Designing a nanobody against a bacterial DUF1330 domain-containing protein

Target sequence: MLLGCLTSIFEVIHISIKTEKNLEETKKVPKGYWINHVEEIIDQEAFNRYVTKVNALIERGEFKMIAIGPVAKTQIGAKDMQFAAVAEFETFEKAMSFKSHPDYIDALNELGADEIMSVKRTSCVVSG

Starting nanobody (VHH) sequence: EVQLVESGGGLVQAGGSLRLSCVASGITDPSFLMAWYRQPPGNERDWVATIFQTNTFYADSVKGRFTVSRDNAKNTLYLQMNSLEPEDTATYYCWDGSYNIWGQGTLVTVSS

In silico complex, binder last:
Amino acid sequence: MLLGCLTSIFEVIHISIKTEKNLEETKKVPKGYWINHVEEIIDQEAFNRYVTKVNALIERGEFKMIAIGPVAKTQIGAKDMQFAAVAEFETFEKAMSFKSHPDYIDALNELGADEIMSVKRTSCVVSG
Amino acid sequence: EVQLVESGGGLVQAGGSLRLSCVASGITDPSFLMAWYRQPPGNERDWVATIFQTNTFYADSVKGRFTVSRDNAKNTLYLQMNSLEPEDTATYYCWDGSYNIWGQGTLVTVSS
């Protein structure tokens, strides 16, 4: 990204060739994304416990939060949303399966057996 | 109610520093998500910095110059602004994502 971080174009080219070959096997699988919109937090204490466990997953590197904040504009679809978040997973396959991951299920349990009683939200998965 | 009150704005010369505060009142639990936004004169409100649990995020234009932090015991969100530039002139707003509320803003003017 930043050209100023490179010390030698020739040396970087040689290192990048080796790295690119090793990364080709990992780069064949695109990244994955969860796109989340939170309409309303109904049980704030339960949601706080859920977020605490989700944050632990972020800290150990299961995914990255790359955007989170208030919804600046609702263009179509008409519900006022409290905030939205975009999570990035290293692979689309991980993004597709992570809702079934035992540690994420443990976080979901904080929202109760019927999680819609604690928070109204939508979530979808897309490929990068 | 939950209310947010920003303070710490003022007039400062380019290269200077300011620390903004946003005090939340009427809450019982610390917010998991808070952010700073700013609205330059005649422009839309722009994102500045976010704190989500222990993670911080910054707009590219402020990285390395601004630091968001909070003191949960005081229910206060901070924005430390260093190396201020005239382009940082704006009304700065605090947002709390737990309650989806905004403060009324504090004006920062950076003169050259």
């Amino acid at each position: 990204m930043l050209l100023g971080c490179l010390t030698s174009i020739f040396e970087v080219i040689h290192i990048s060739i080796k790295t690119e070959k090793n990364l080709e096997e990992t780069k064949k699988v695109p990244k994955g994304y969860w796109i989340n919109h939170v309409e309303e937090i109904i049980d704030q204490e339960a949601f706080n416990r859920y977020v605490t466990k989700v944050n632990a997953l972020i800290e150990r590197g299961e995914f990255k939060m790359i955007a989170i904040g208030p919804v600046a504009k609702t263009q179509i679809g008409a519900k006022d949303m409290q905030f939205a978040a975009v999570a990035e997973f290293e692979t689309f396959e991980k993004a597709m399966s992570f809702k079934s991951h035992p540690d994420y299920i443990d976080a979901l349990n904080e929202l109760g057996a019927d999680e819609i009683m604690s928070v109204k939200r939508t979530s979808c998965v897309v490929s990068g | 109610e939950v209310q947010l009150v920003e303070s710490g704005g003022g007039l400062v010369q380019a290269g200077g520093s300011l620390r903004l505060s946003c005090v939340a009142s009427g809450i019982t639990d610390p917010s998991f998500l808070m952010a700073w936004y700013r609205q330059p004169p005649g422009n839309e409100r722009d994102w500045v910095a976010t704190i989500f649990q222990t993670n911080t995020f910054y707009a590219d234009s402020v990285k390395g110059r601004f630091t968001v932090s909070r003191d949960n015991a005081k229910n206060t969100l901070y924005l430390q602004m260093n190396s201020l530039e005239p382009e940082d002139t704006a009304t700065y707003y605090c947002w709390d994502g737990s309650y989806n509320i905004w403060g009324q803003g504090t004006l920062v003017t950076v003169s050259s």

The site spans a helical stretch of the target, from Gln44 to Glu59, and strand residues including Ile41, Met65, Ile68, Pro70, Gln82 and Phe83. Numbering is sequential along each chain and follows no antibody scheme. All structures and binding outcomes here are computed predictions, with nothing measured in the laboratory. Each variant is made from, and compared with, the running best, initially the starting nanobody.

1. Q: What does F32Y+G97T do? The binder's Phe32, in CDR1, rests against target Ile41, Phe47, Val51 and Phe83, while the backbone of Gly97, in CDR3, hydrogen-bonds to target Gln82. A: The variant ranks far worse, and no reliable binding pose emerges. A hydroxyl in a greasy pocket or a branched residue replacing glycine could be responsible, but the two cannot be separated.

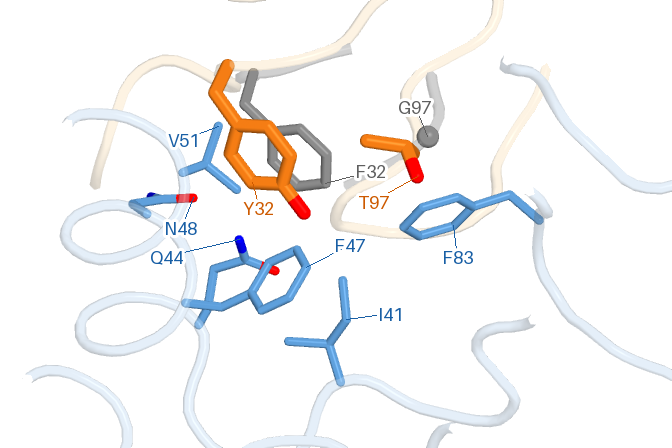
F32Y+G97T near target Ile41, Phe47, Val51 and Phe83, with old side chains gray, new ones orange and target residues blue, as in all close-ups. These views use one predicted model apiece and draw its polar contacts as dashes; the discussion ignores those that don't recur across predictions.

2. Q: How does G97L fare, altering only the glycine whose backbone bonds to target Gln82? A: It underperforms in silico. Leu97 touches target Phe83 and makes a backbone hydrogen bond to target Gln44, but the pose shifts. Although framework Glu44 gains a salt bridge to target Lys73, the binder's Phe32 loses target Ile41, Phe47 and Phe83. Leucine probably crowds its neighbor out of the pocket.

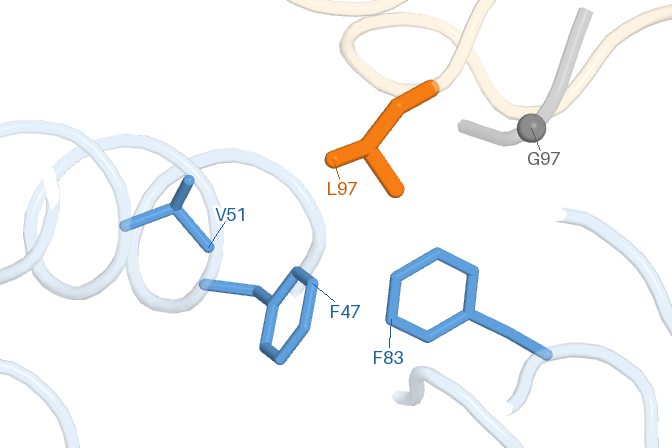
G97L with target Phe47, Val51 and Phe83.

3. Q: What happens with F32K, which replaces the ring lying against target Ile41, Phe47, Val51 and Phe83? A: Predicted affinity decreases sharply, and the complex cannot be modelled with confidence. Burying a charge among these nonpolar side chains is likely to be costly.

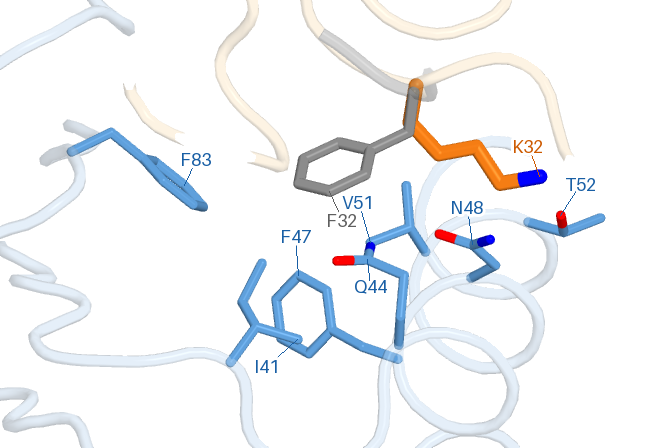
F32K, laid onto the earlier design's pose, with target Ile41, Phe47, Val51 and Phe83.

4. Q: What about D29T? The binder's Asp29, in CDR1, sits close to the similarly charged target Glu45. A: This variant outperforms the start in silico and becomes the running best. Thr29 nestles against target Gln44, Glu45 and Asn48, and the backbone of the binder's Pro30 gains a hydrogen bond to that Asn48. Removing the repulsion plausibly lets the loop settle onto the helix.

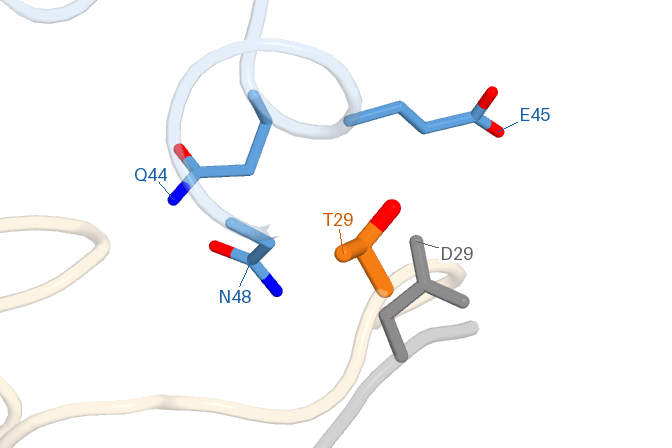
D29T with target Gln44, Glu45 and Asn48.

5. Q: What follows from Y99H, where the CDR3 tyrosine leans on target Gln44? A: The ranking is essentially unchanged, and the running best keeps Tyr99. His99 merely grazes target Gln82, suggesting that the tyrosine's contact contributes little.

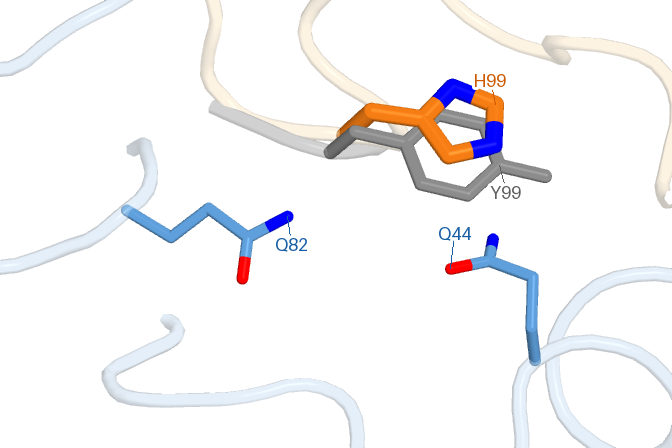
Y99H with target Gln44 and Gln82.

6. Q: How does L33V+W95Y compare? The binder's Leu33, in CDR1, touches target Ile68 and Phe83, and Trp95, in CDR3, covers target Gly69, Pro70 and Phe83. A: It ranks far worse, with no dependable pose. Both side chains shrink, which may leave the nonpolar strand surface poorly covered, though neither change can be blamed individually.

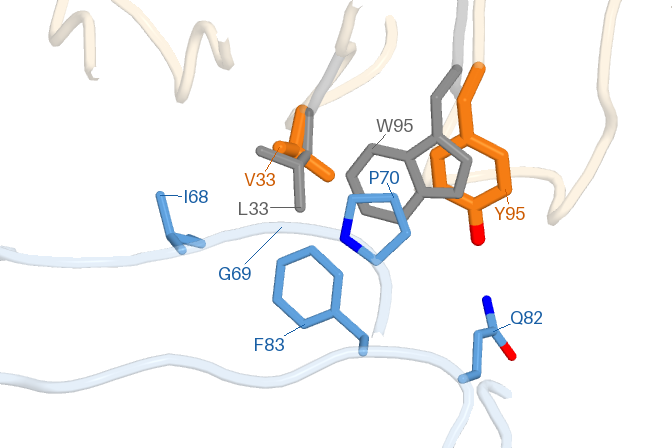
L33V+W95Y with target Ile68, Gly69, Pro70 and Phe83.

7. Q: With Thr29 in place, what does G97L do to the glycine that bonds to target Gln82? A: Predicted affinity decreases steeply. Leu97 reaches target Phe47 and Phe83 and bonds through its backbone to target Gln44, and the salt bridge to target Lys73 reappears. However, the binder's Thr29 and Pro30 lose target Asn48, and Phe32 loses target Ile41. Again, bulk here seems to displace CDR1, outweighing the new contacts.

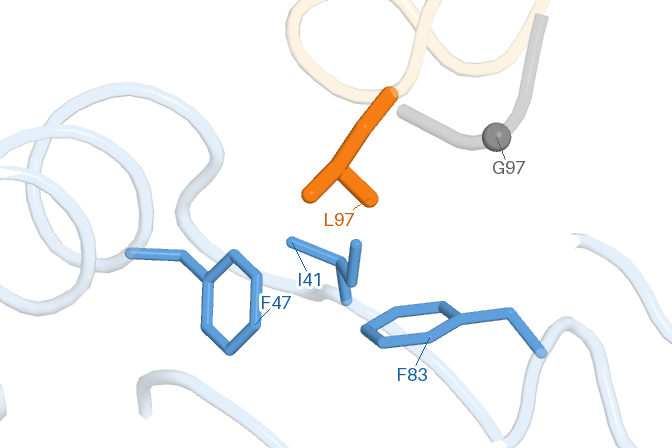
G97L with target Ile41, Phe47 and Phe83.

8. Q: What is the effect of N55A? The binder's Asn55, in CDR2, hydrogen-bonds to the target residue that happens also to be Asn55. A: The variant underperforms in silico. Alanine only brushes that partner, and other contacts rearrange around target Asn48 and Thr52. A methyl group cannot replace the amide's hydrogen bond, which probably explains the drop.

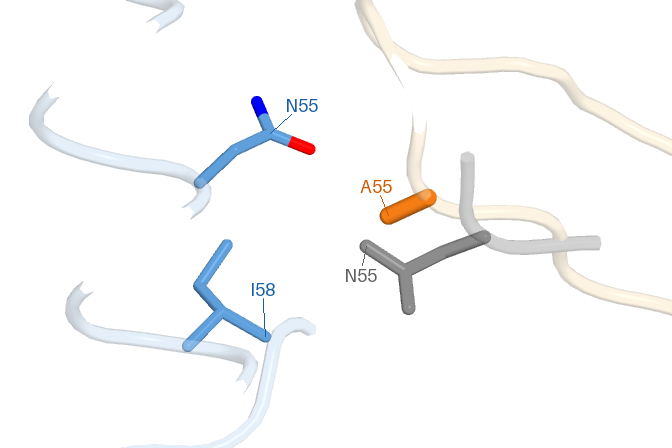
N55A with target Asn55 and Ile58.

9. Q: Where does L33F land, given that the binder's leucine touches target Ile68 and Phe83? A: It ranks far worse. Phe33 keeps both partners and adds target Gly69, but the binder's Phe32 loses target Phe83, Thr29 loses target Asn48, and Ser98 loses its backbone bond to target Gln82. The ring appears too large to fit without disturbing both loops.

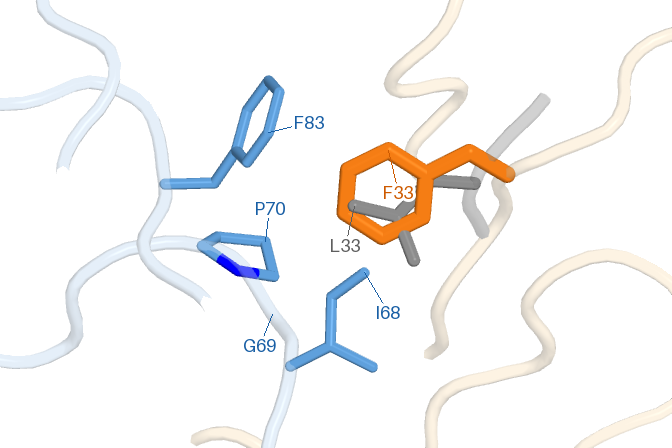
L33F with target Ile68, Gly69 and Phe83.

10. Q: What does T29F+Y99R bring? The binder's Thr29 contacts target Gln44, Glu45 and Asn48, and Tyr99 contacts the same Gln44. A: Predicted affinity decreases. Phe29 retains Gln44 and Asn48 but not Glu45, Arg99 hardly reaches the target, and the binder's Pro30 loses its backbone bond. The ring may lift CDR1 away, but arginine could share the blame.

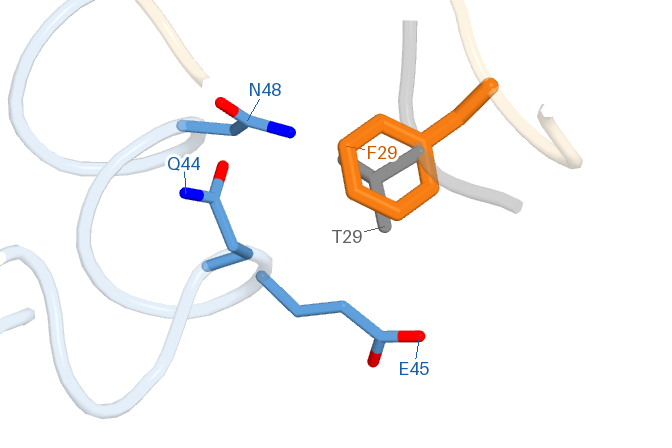
T29F with target Gln44, Glu45 and Asn48.

11. Q: How does F52W perform? The binder's Phe52, in CDR2, sits among target Val51, Ile58, Met65 and Ile68. A: It underperforms in silico by a wide margin. Trp52 hydrogen-bonds to target Asn55 but gives up Ile58, while the binder's Thr54 loses its own bond to that asparagine. The larger ring probably fits this hollow poorly and upsets the polar contacts beside it.

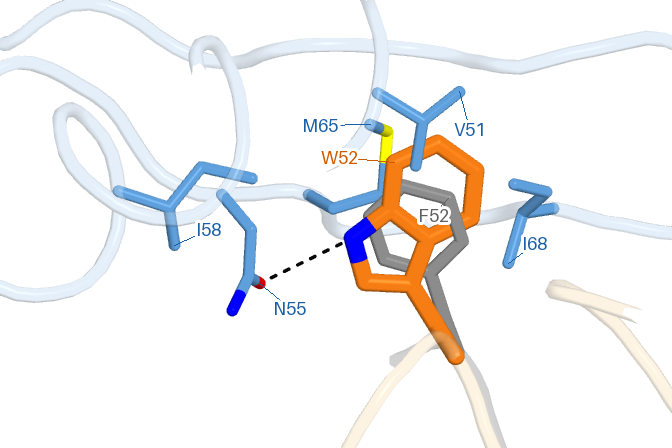
F52W with target Val51, Asn55, Ile58, Met65 and Ile68.

12. Q: What comes of S98F, at a CDR3 serine whose backbone bonds to target Gln82? A: The variant ranks worse. Phe98 lies against target Gln44, the Gln82 bond disappears, and the binder's Thr29 and Pro30 both lose target Asn48. Added packing apparently does not repay the lost hydrogen bonds.

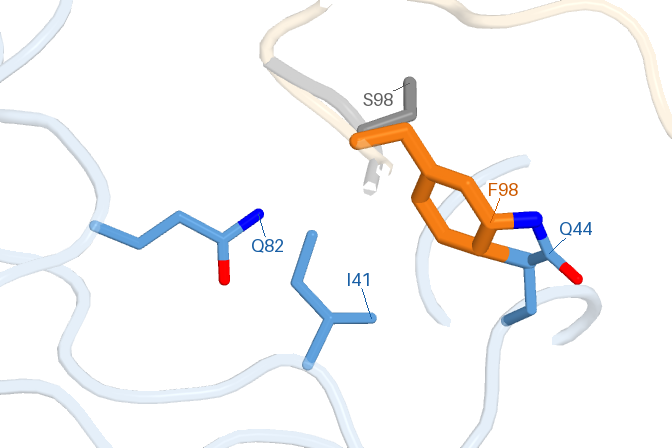
S98F with target Ile41, Gln44 and Gln82.

13. Q: What about F32L+Q53V? The binder's Phe32 occupies the pocket of target Ile41, Phe47, Val51 and Phe83. Its Gln53, in CDR2, touches target Val51 and Asn55 and hydrogen-bonds to target Thr52. A: Predicted affinity increases, making this the running best. Leu32 touches target Asn48 and Val51, and Val53 lies on target Val51, Thr52 and Asn55. The binder's Phe52 gains target Asn55, and Ser98 switches its hydrogen bond from target Gln82 to Gln44. Compact nonpolar side chains may seat the helix better, though neither change is tested alone.

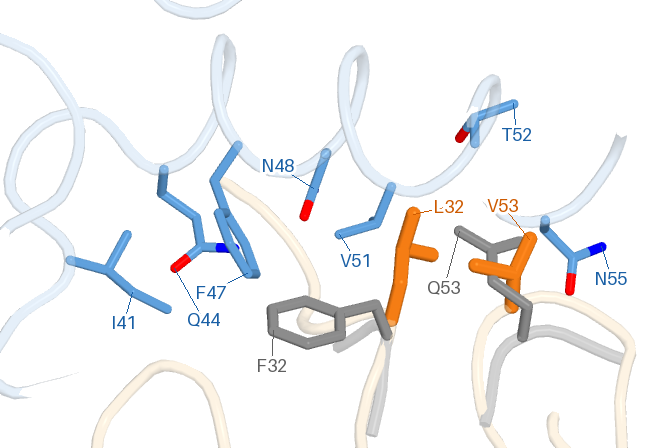
F32L+Q53V with target Ile41, Phe47, Asn48, Val51, Thr52 and Asn55.

14. Q: How does F52V+V53Q turn out? The binder's Phe52 now contacts target Val51, Asn55, Ile58, Met65 and Ile68, and Val53 contacts target Val51, Thr52 and Asn55. A: It ranks far worse. Gln53 hydrogen-bonds to target Thr52 and Asn55, but Val52 makes only glancing contact. Since earlier designs tolerate Gln53, the emptied hollow is the likelier cause, although this variant does not isolate it.

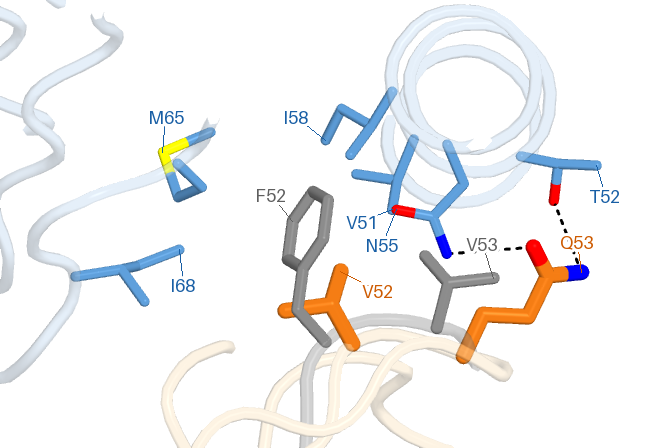
F52V+V53Q with target Val51, Thr52, Asn55, Ile58, Met65 and Ile68.

15. Q: What does L32S do, where the binder's leucine meets target Asn48 and Val51? A: It underperforms in silico. Ser32 hydrogen-bonds to Asn48 but no longer covers Val51, so nonpolar packing seems more valuable here than one polar bond.

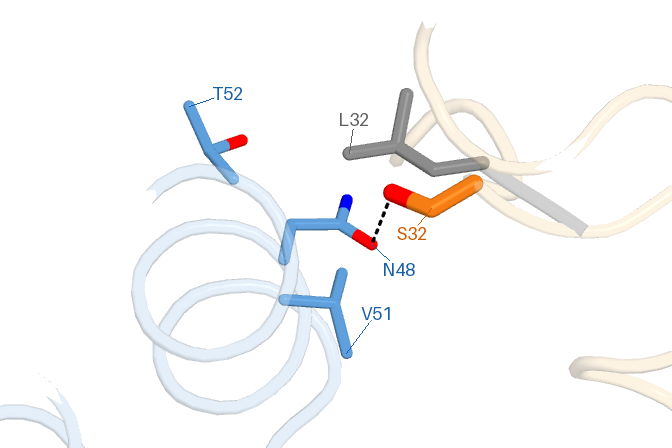
L32S with target Asn48, Val51 and Thr52.

16. Q: And F52S, replacing the ring among target Val51, Asn55, Ile58, Met65 and Ile68? A: Predicted affinity decreases greatly, and no trustworthy pose is found. Serine presumably leaves the hollow unfilled. Together with the tryptophan and valine variants, this points to a close fit for phenylalanine.

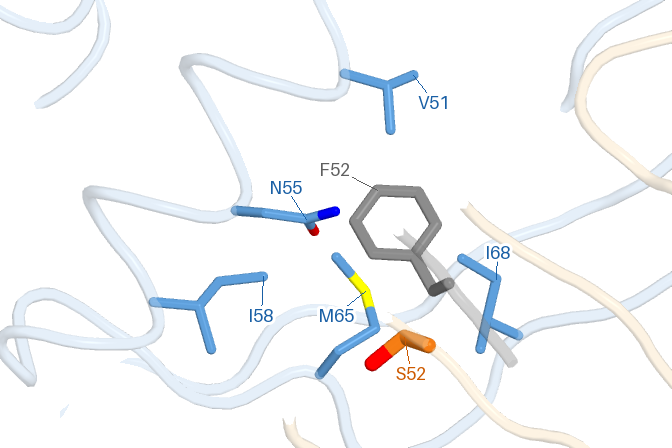
F52S with target Val51, Asn55, Ile58, Met65 and Ile68.

17. Q: What results from S98N, now that the binder's serine hydrogen-bonds to target Gln44? A: The variant ranks better and takes over as the running best. Asn98 bonds to Gln44 through both backbone and side chain, bonds to target Asn48 and touches target Phe47. The binder's Tyr99 also regains Gln44. Unlike phenylalanine, an amide can donate and accept hydrogen bonds, which likely suits these polar helix residues.

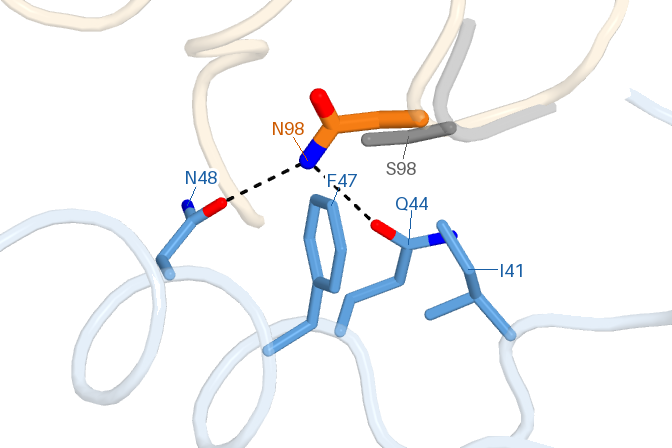
S98N with target Gln44, Phe47 and Asn48.

18. Q: What does F57W change, at the CDR2 phenylalanine resting on target Met65? A: Predicted affinity stays about level, so Phe57 remains. Trp57 touches the same methionine, and its extra surface finds no new partner.

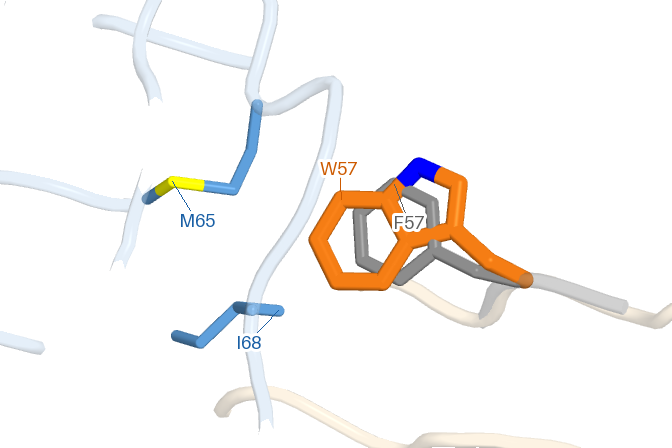
F57W with target Met65 and Ile68.

The overall best is variant 17, carrying D29T+F32L+Q53V+S98N. It ranks far better than the start, and its interface is predicted with confidence.

Final sequence: EVQLVESGGGLVQAGGSLRLSCVASGITTPSLLMAWYRQPPGNERDWVATIFVTNTFYADSVKGRFTVSRDNAKNTLYLQMNSLEPEDTATYYCWDGNYNIWGQGTLVTVSS

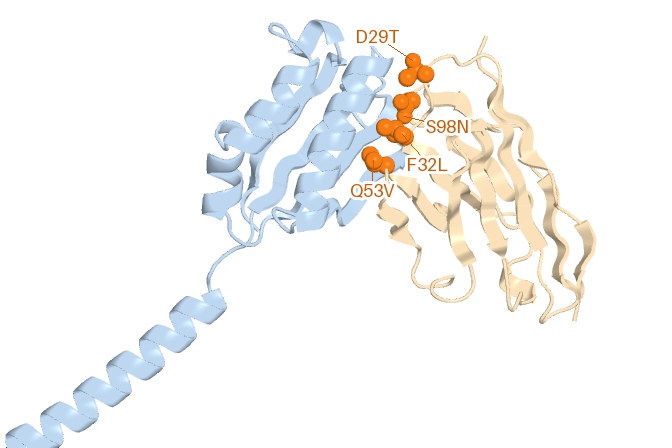
The whole final complex, with the target pale blue, the binder pale orange and side chains that differ from the start as orange spheres.

Against this target, the predictions favor a nonpolar core of closely matched size. The binder's Phe52 fills the hollow formed by target Val51, Ile58, Met65 and Ile68, and every variant replacing it ranks far worse. Binder Leu33 and Trp95, with framework Tyr37 and Trp102, cover the strand surface around target Ile68, Pro70 and Phe83. Binder Leu32 and Val53, favored as a pair, flank target Val51.

Along the helix, the predictions favor modest, uncharged polar side chains on the binder: Thr29 beside target Glu45, Asn98 bonding to target Gln44 and Asn48, and Thr54 and Asn55 bonding to target Asn55. Binder positions 57 and 99 each tolerate the alternative ring tried.

The predictions argue against an acidic residue near target Glu45, lysine or serine at binder position 32, loss of the amide at 55, and added bulk at 33, 52 or 97, or a large ring at 98. A larger side chain that gains a contact here often costs its neighbors theirs.